# Reshaping a minibinder against ATP synthase subunit delta

The surface this binder covers is built mostly from helices, with a few loop residues alongside, and it mixes hydrophobic side chains with charged ones. It belongs to ATP synthase subunit delta from Fusobacterium, and the binder is an 80-residue helical miniprotein. Every structure here is predicted, and every verdict on binding is computed from those models rather than measured.

Target sequence: MANNKVGRRYAEAIYLVGESNNNLKEIYEALNLLMEMYLKDKEFKNLIDHPLIALEEKKDFLNKIYSSEKEEVKNIIFYLLEKGRVMDIREIVAEYLKIYYFKNQILDVEATFAQDITEKQKERLIKNLEKRTNKKINLKVNIEKSIIGGGILKIGDKIIDGSIKTQLKTLIKEN

Starting binder: MSENEKLTREDRLKMARLVSKYSNRLVKSTSEEEIKKIQKEFVEALNSDFPEGLKKLIKSLIAFFDEFKKDVRERRKELQ

Modelled complex:
């Protein structure tokens, strides 16, 4: 059952595109609108699912609805239409949100310090990060003696340089 | 861009409902007289349901419906 979920596979591909383009929110809003139209409007569902209406006509219609969106967002909607997966939109949106929440519950953090830290200091850092972010922390510690004071945190793709001492102190400050 | 050029979510849902309703009726139609009646009603509904500031949208939807009529007529001939 779960191994054959088509909606999950499409949600994974769409999520990767959203990460690459940094437009996860815009994509969600477009998918959510499609879901509302398809699930709440019988006439819209009938048009989208109609076997005798050409794909090109369905695309032209959706292009009007999504006319103010950027091309990369519209292309996701057209992709679902072309693959005949609009009927799966409820599952696609649900799985897209699951991926978003999963990725936002675990943060990969790289911490670089001028000197080695104790296990107790490491545990305190993890707990403070968990408290401030409300997420599970996967922490990797690196040592770089060239750093003067503080440290460097890399959270996901973002780097918080230890030479910006106020921000770093706030993130790793002990009780 | 002004608010008059942007489609609200409500405008998009309304567009989806109206275009879909009349497009589905067109596909079910059986005569040229019925097609003409459906198009007249569609144009009237668009003008009634969308504010004056969306005249460009209304024109584009009418143009879409005109092309869709042609496609429906052609597909009907292919099925007969």
């Amino acid at each position: 059952m779960a191994n054959n979920k088509v909606g999950r596979r499409y949600a994974e591909a769409i999520y990767l595109v959203g990460e690459s383009n940094n437009n996860l929110k815009e994509i969600y809003e477009a998918l959510n609108l499609l879901m509302e139209m398809y699930l709440k409007d019988k006439e819209f569902k009938n048009l989208i699912d109609h076997p005798l209406i050409a794909l090109e006509e369905k695309k032209d219609f959706l292009n009007k609805i999504y006319s103010s969106e950027k091309e990369e967002v519209k292309n996701i909607i057209f992709y679902l239409l072309e693959k005949g997966r609009v009927m799966d939109i409820r599952e696609i949106v649900a799985e897209y949100l699951k991926i978003y929440y999963f990725k936002n519950q675990i943060l990969d953090v790289e911490a670089t310090f001028a000197q080695d830290i104790t296990e107790k200091q490491k545990e305190r850092l993890i707990k403070n990060l968990e408290k401030r972010t409300n997420k599970k922390i996967n922490l990797k510690v690196n040592i770089e003696k060239s750093i003067i004071g503080g440290g460097i945190l890399k959270i996901g793709d973002k780097i918080i340089d230890g030479s910006i001492k106020t921000q770093l102190k706030t993130l790793i400050k002990e009780n | 861009m002004s608010e008059n050029e942007k489609l609200t979510r409500e405008d998009r849902l309304k567009m989806a409902r109206l275009v879909s309703k009349y497009s589905n009726r067109l596909v079910k139609s059986t005569s040229e007289e019925e097609i003409k009646k459906i198009q007249k009603e569609f144009v009237e509904a668009l003008n009634s349901d969308f504010p004056e500031g969306l005249k460009k949208l209304i024109k584009s939807l009418i143009a879409f419906f005109d092309e869709f009529k042609k496609d429906v007529r052609e597909r009907r001939k292919e099925l007969q």

At the start, the binder's helix 1 runs from target L33 and E36, past F44 and L47, to H50 and I53. Its helix 3 meets target L52, I53, E57, D60, F61 and K64. Each design is made from, and compared with, the best one so far, called the template. Mutations always refer to the binder.

## L13K, S60A and L79A

True or false: with L13K, S60A and L79A, the binder no longer binds as well as the template? True, it is predicted to bind far less well.

In the template, L13 on helix 1 rests against target L33 and E36. On helix 3, S60 grazes target K64 and L79 lies against target L52. The mutations add a charge and shorten the helix 3 side chains, but the design has no reliable pose to show which change matters. The starting binder remains the template.

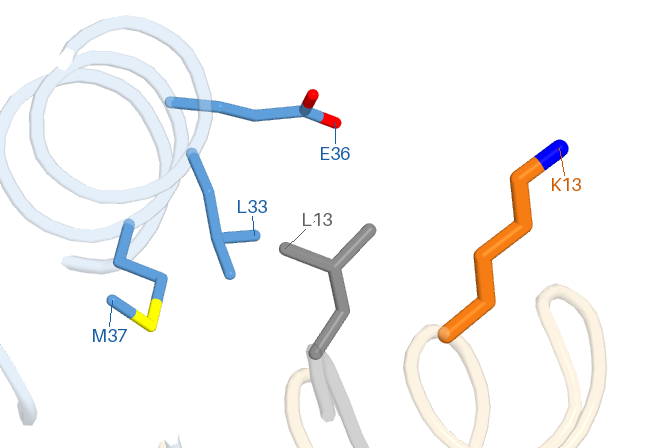
L13K overlaid on the template's pose near target L33, E36 and M37, with the old side chain gray, the new one orange and target residues blue. The close-ups each come from a single predicted structure, whose polar contacts are dashed; some don't hold up in repeat predictions, and the text doesn't count them.

## L13I, S20D and L61N

Is this a worse binder after L13I, S20D and L61N? Yes, predicted binding is much worse.

S20, on helix 1, sits against target E43, F44 and L47, so an aspartate would bring negative charge next to a glutamate and hydrophobic side chains. L61N makes a helix 3 contact with target K64 polar, and L13I moves a branch closer to the backbone. Any of these might hurt, and the model settles on no convincing complex. All are dropped.

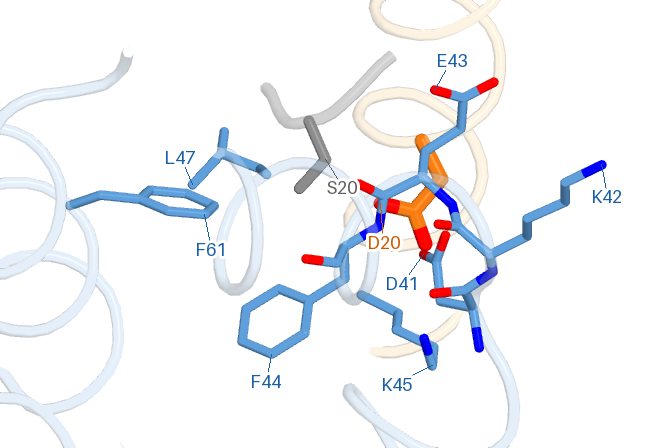
S20D overlaid on the template's pose, with target E43, F44 and L47.

## S20T and F68A

Does the design with S20T and F68A gain or lose affinity? It loses a great deal of predicted affinity.

F68 on helix 3 covers target I53 and E57, and alanine removes its whole ring. Threonine adds a methyl group where S20 already meets the target. A cavity or crowding could each explain the loss, but no dependable pose emerges, and the template stays.

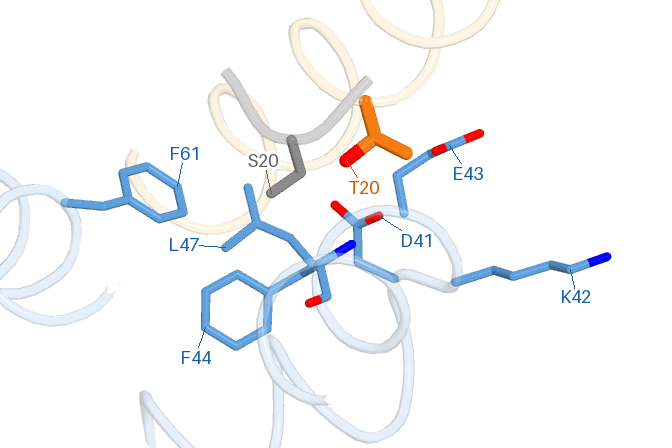
S20T placed on the template's pose beside target E43, F44 and L47.

## L7R, R75M and L79M

How does the design with L7R, R75M and L79M stack up against the template? It falls far behind in predicted binding.

L7, in a loop, only brushes target K64, I65 and S67. R75 on helix 3 hydrogen-bonds to the backbone of target L52 and lies against L52 and A54, while L79 also contacts L52. Methionine cannot supply that hydrogen bond, though without a trustworthy pose the cause remains open. Nothing is kept.

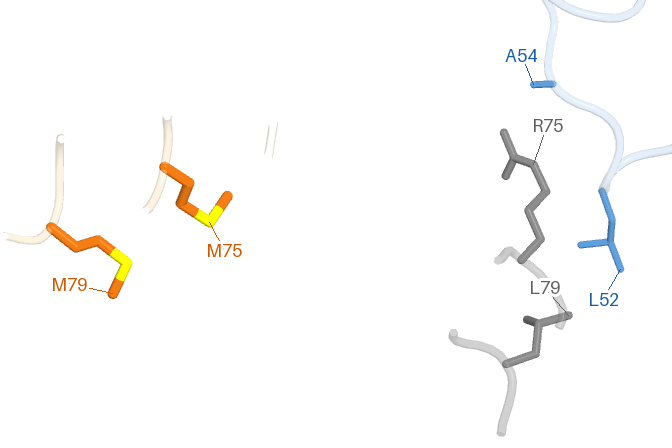
R75M and L79M overlaid on the template's pose next to target L52 and A54.

## N24L

What happens to binding if N24L goes in? Predicted binding increases.

N24, on helix 1, hydrogen-bonds to the side chain and backbone of target E43. Leucine gives that up and settles against target E43, N46, L47 and H50. Elsewhere, binder R75 gains a salt bridge to target E57, and binder V27 loses touch with target H50.

Hydrogen bonds at an interface often just replace those made with water, so covering more surface with a compact hydrophobic group is plausibly the better bargain here. This design becomes the template.

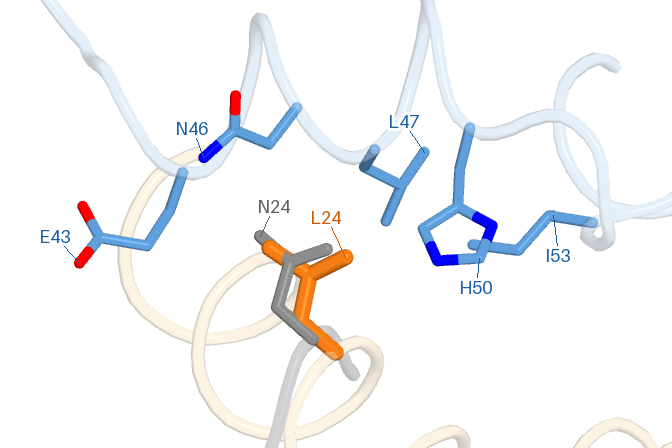
N24L among target E43, N46, L47 and H50.

## R12Q

True or false: R12Q leaves the binder weaker than the template? False, it is expected to bind about as well.

R12 on helix 1 touches target L33, hydrogen-bonds to S68 and forms a salt bridge with E69. Glutamine keeps L33, adds contact with target I65 and hydrogen-bonds to its backbone. The new interactions seem to offset the old ones, so a positive charge looks optional here. The template keeps R12.

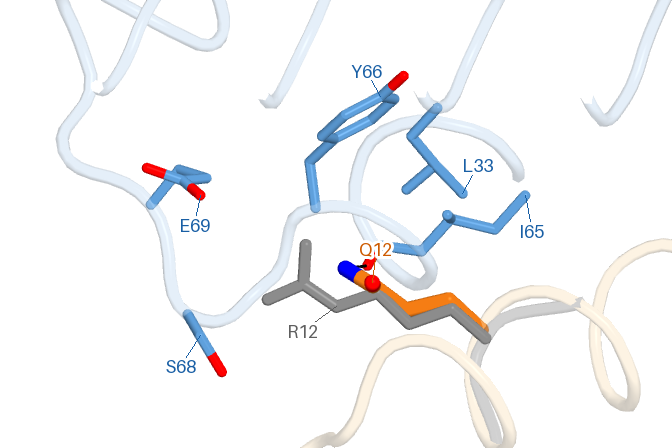
R12Q with target L33, I65, S68 and E69.

## L7W and L24W

Do L7W and L24W make this a worse binder? Yes, far worse in the prediction.

Tryptophan replaces both the lightly engaged loop leucine and the leucine nestled against target E43, N46, L47 and H50. Its rigid double ring may be too large for either place, but there is no credible pose to inspect. Both leucines stay.

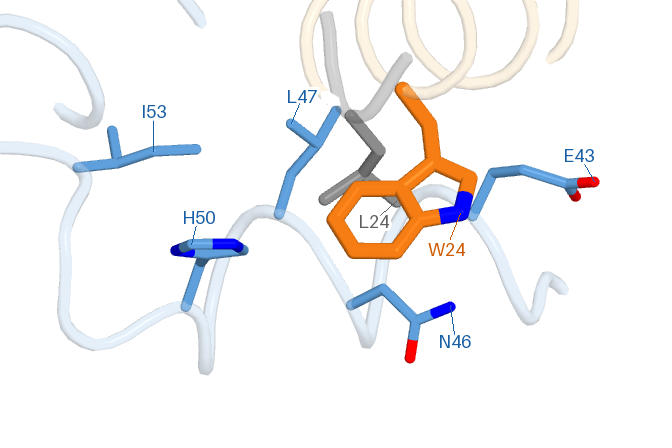
L24W beside target E43, N46, L47 and H50.

## F64R

Does F64R gain or lose affinity for the target? Neither, as predicted affinity is about unchanged.

Binder F64, on helix 3, lies against target D60 and F61. Arginine keeps only the contact with target F61, and forms no salt bridge despite the nearby acids. The contact of binder L24 with target L47 also goes, as does the bridge from binder R75 to target E57. These losses don't explain the even result, but the position appears tolerant. The template is unchanged.

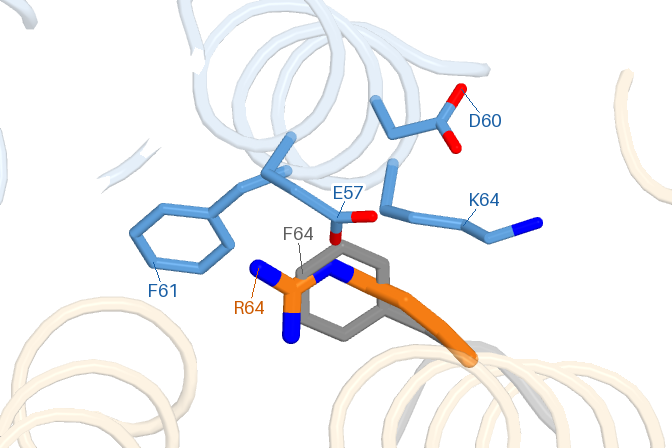
F64R near target E57, D60, F61 and K64.

## R9Y

Where does R9Y stand against the template? Behind it on predicted binding.

R9 on helix 1 hydrogen-bonds to target N32, touches L33 and forms a salt bridge with E36. Tyrosine still reaches L33 and hydrogen-bonds to E36, but loses N32 and the charge pairing. A long, positive side chain apparently suits this acidic, polar spot better than a neutral ring does. R9 stays.

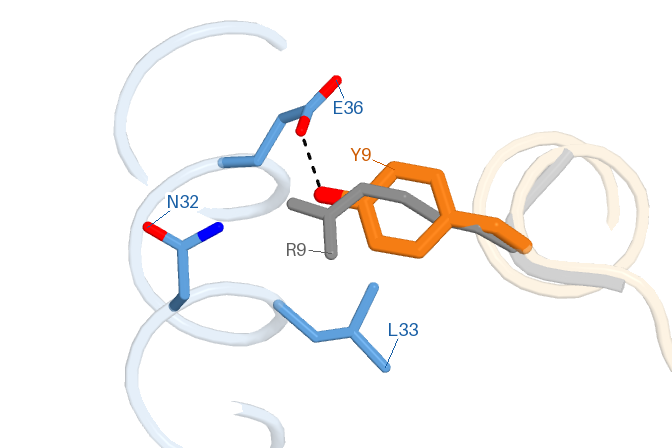
R9Y with target N32, L33 and E36.

## L24Y and V27Q

What do L24Y and V27Q do to binding? Predicted binding drops sharply.

Both sit on helix 1. Tyrosine puts a large ring where leucine meets target E43, N46, L47 and H50, and glutamine puts a polar group where valine contacts target I53. Crowding and lost hydrophobic contact are both plausible, but the model cannot place the binder with confidence. Neither mutation is kept.

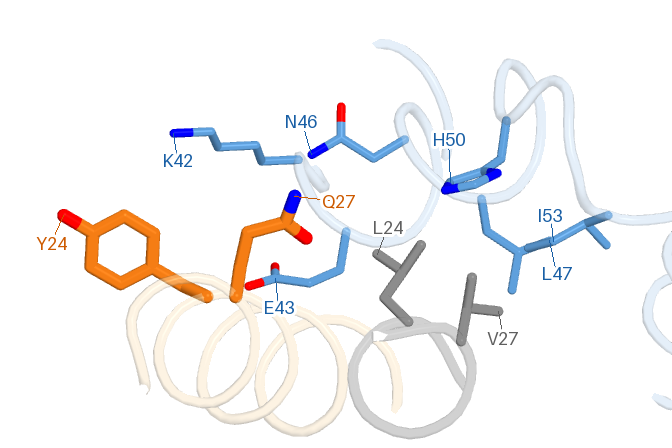
L24Y and V27Q overlaid on the template's pose near target E43, L47, H50 and I53.

## F64L and R75H

True or false: with F64L and R75H, binding falls below the template's? False, the prediction is about the same.

Leucine at binder position 64 keeps target D60 and F61 and adds K64. Histidine at 75 makes no lasting contact, giving up the hydrogen bond to the target L52 backbone and the salt bridge to E57. Either those interactions contribute little or the leucine compensates. The template holds.

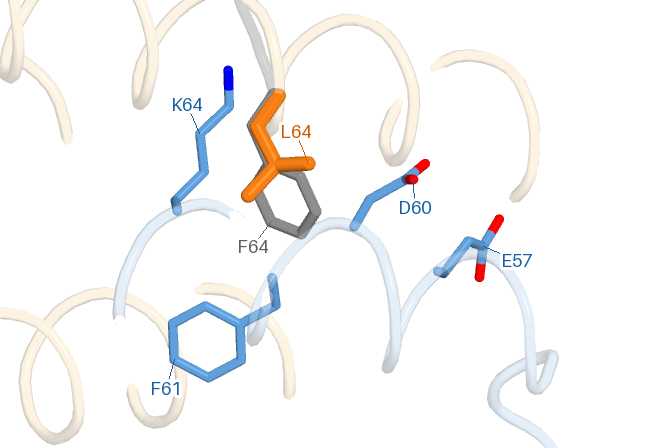
F64L with target E57, D60, F61 and K64.

## R17H and F64W

Is the binder worse after R17H and F64W? No, it is predicted to bind better.

On helix 1, histidine keeps the contact R17 has with target D41 and adds a hydrogen bond to it. On helix 3, tryptophan spreads across target E57, D60, F61 and K64 and hydrogen-bonds to the E57 backbone. Binder K21 also reaches target E43, while binder L24 loses target L47.

Tryptophan offers a broad face and a ring NH that phenylalanine lacks, which may suit this partly polar patch. The credit cannot be divided between the mutations, and both enter the template.

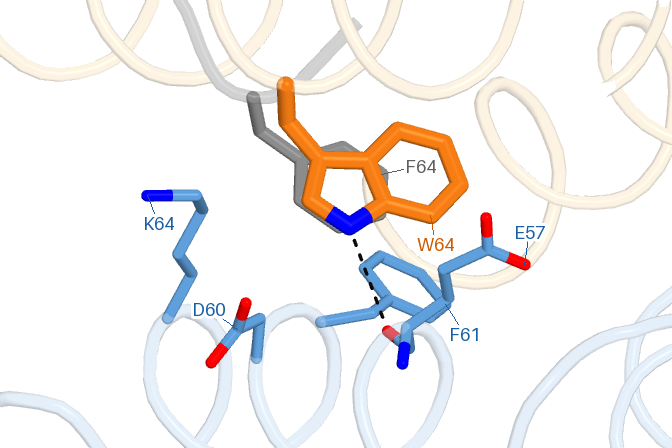
F64W against target E57, D60, F61 and K64.

## V27L

Does V27L raise or lower affinity? Neither, with computed affinity staying roughly where it is.

Valine touches target I53, and the longer leucine reaches H50 as well. The extra contact brings no clear benefit, suggesting that either aliphatic side chain serves here. The template keeps V27.

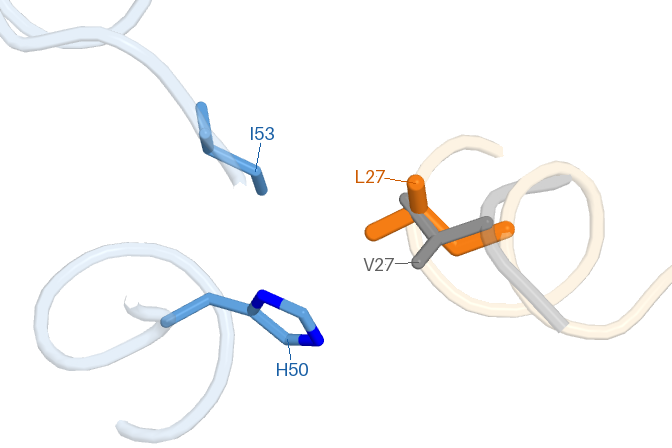
V27L beside target H50 and I53.

## L13K and L61F

How does the design with L13K and L61F compare with the template? It comes out ahead in predicted binding.

Lysine keeps the leucine's contacts with target L33 and E36 and adds a salt bridge to E36. Binder L61 hardly reaches target K64 in this template, whereas phenylalanine fits against target F61, K64 and I65, plausibly filling out a hydrophobic patch.

Nearby contacts shuffle too: binder A16 trades target M37 for I65, and binder L57 and S60 meet target K64 as binder M15 leaves it. Both mutations carry forward. L13K also appears in the first design, so it is evidently not harmful in every setting.

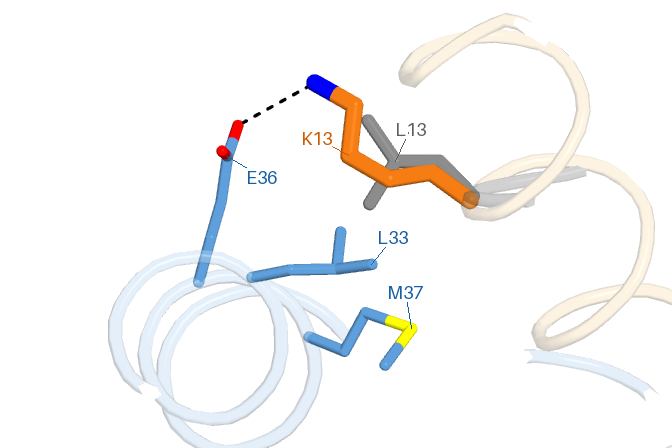
L13K with target L33, E36 and M37.

## R12Q, V27L and L57H

What happens when R12Q, V27L and L57H go in together? Binding is predicted to increase.

Q12 again swaps the interactions with target S68 and E69 for contact with I65 and a hydrogen bond to its backbone. L27 again reaches target H50 alongside I53. On helix 3, L57 lies against target K64, while histidine only skims target S67.

R12Q and V27L are each neutral alone on earlier templates, so the gain could come from L57H, the combination or the changed background. The contacts don't settle it. This design becomes the template.

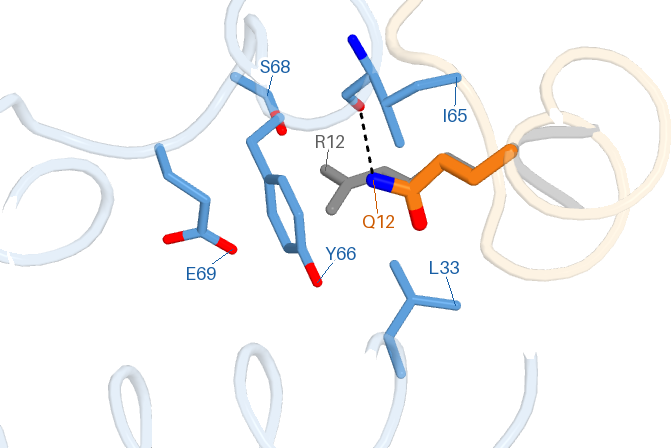
R12Q near target L33, I65, S68 and E69.

## L7A and L24Y

True or false: L7A and L24Y weaken binding relative to the template? True, and the predicted loss is large.

Alanine gives up the faint contacts of L7 with target K64, I65 and S67. L24 rests against target E43 and N46, but tyrosine merely grazes E43 and H50. Other contacts disappear too: binder Q12 with target I65, binder K13 with target E36, and binder W64 with target E57.

A ring that fits poorly at 24 might loosen the whole interface, although L7A could contribute. Neither is kept.

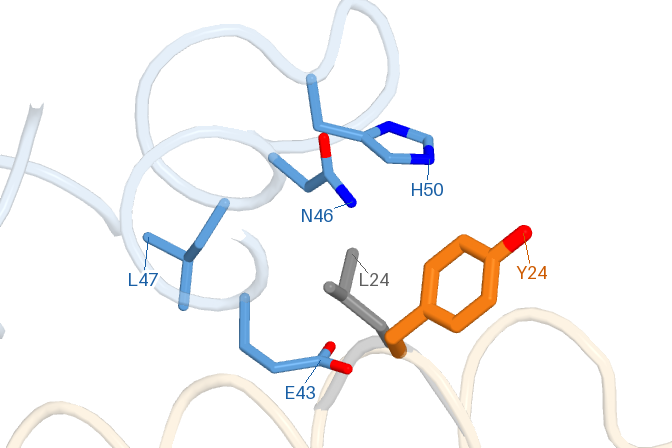
L24Y with target E43, N46, L47 and H50.

## K13L, S60A and D71K

Is this a worse binder with K13L, S60A and D71K? No, modelled binding is about the same.

Restoring leucine at 13 removes the salt bridge to target E36 but keeps contact with L33 and E36. A60 sits closer against target K64 than serine does. On helix 3, D71K replaces a negative charge near target E57 with a lysine that touches it without forming a salt bridge. Binder L7 gains target I65, and binder A16 shifts from I65 back to M37. The template stands.

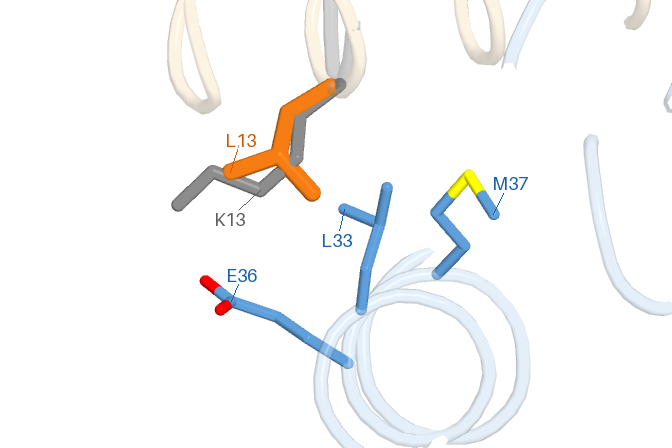
K13L beside target L33, E36 and M37.

## S60A and D71K

Do S60A and D71K on their own gain or lose affinity? Neither, as predicted affinity is essentially level.

A60 again contacts target K64, while K71 scarcely reaches target E57. Removing the like-charge pairing brings no evident reward. This design differs from the previous one only at position 13, so lysine and leucine look interchangeable there. That hints that L61F drives the earlier gain, though it is never tested alone. The template is retained.

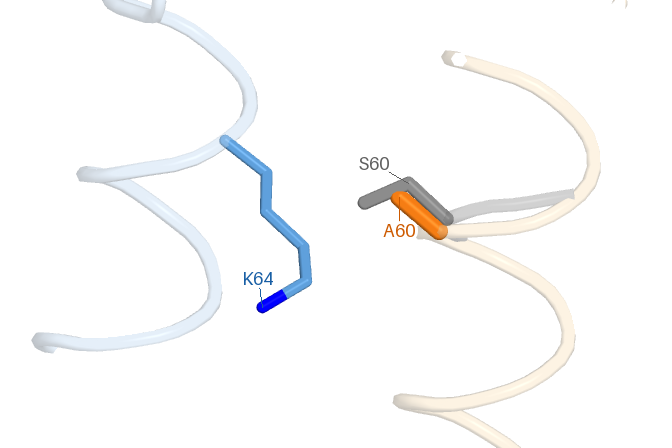
S60A next to target K64.

## What this target wants

The best design overall is the one made with R12Q, V27L and L57H, which also inherits N24L, R17H, F64W, L13K and L61F. It is predicted to bind far better than the start, with a confidently modelled interface.

Final binder: MSENEKLTREDQKKMAHLVSKYSLRLLKSTSEEEIKKIQKEFVEALNSDFPEGLKKHIKSFIAWFDEFKKDVRERRKELQ

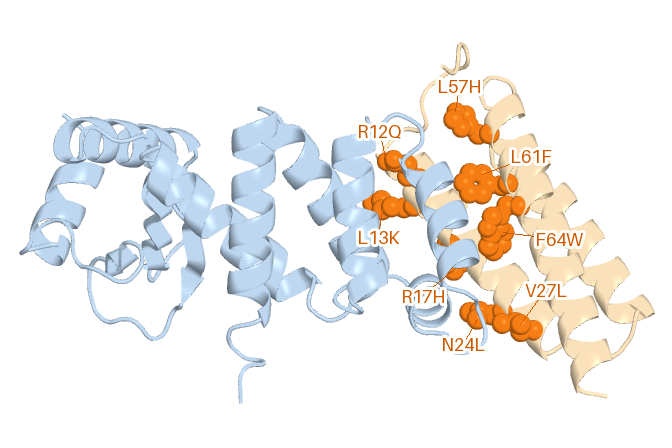
The whole final complex, with the target pale blue, the binder pale orange and side chains that differ from the start as orange spheres.

On binder helix 1, the predictions favor arginine at 9, paired with target N32 and E36, and leucine at 24, against target E43 and N46. These have the clearest support from single mutations. Position 12 accepts arginine or glutamine, 13 leucine or lysine, and 27 valine or leucine. Histidine at 17, hydrogen-bonded to target D41, belongs to a favored pair.

On helix 3, the favored designs carry phenylalanine at 61 and tryptophan at 64, together covering target E57, D60, F61, K64 and I65, though position 64 tolerates other side chains. Binder F68 covers target I53 and E57. Charge pairing with target E57 from binder positions 71 and 75 appears less important.

The predictions argue against tyrosine at 9. They also counsel caution over large rings at 24, glutamine at 27, asparagine at 61, and replacing binder L7, S20, F68 or L79. Those changes appear only in combinations that fare far worse, so none is individually shown to be the cause.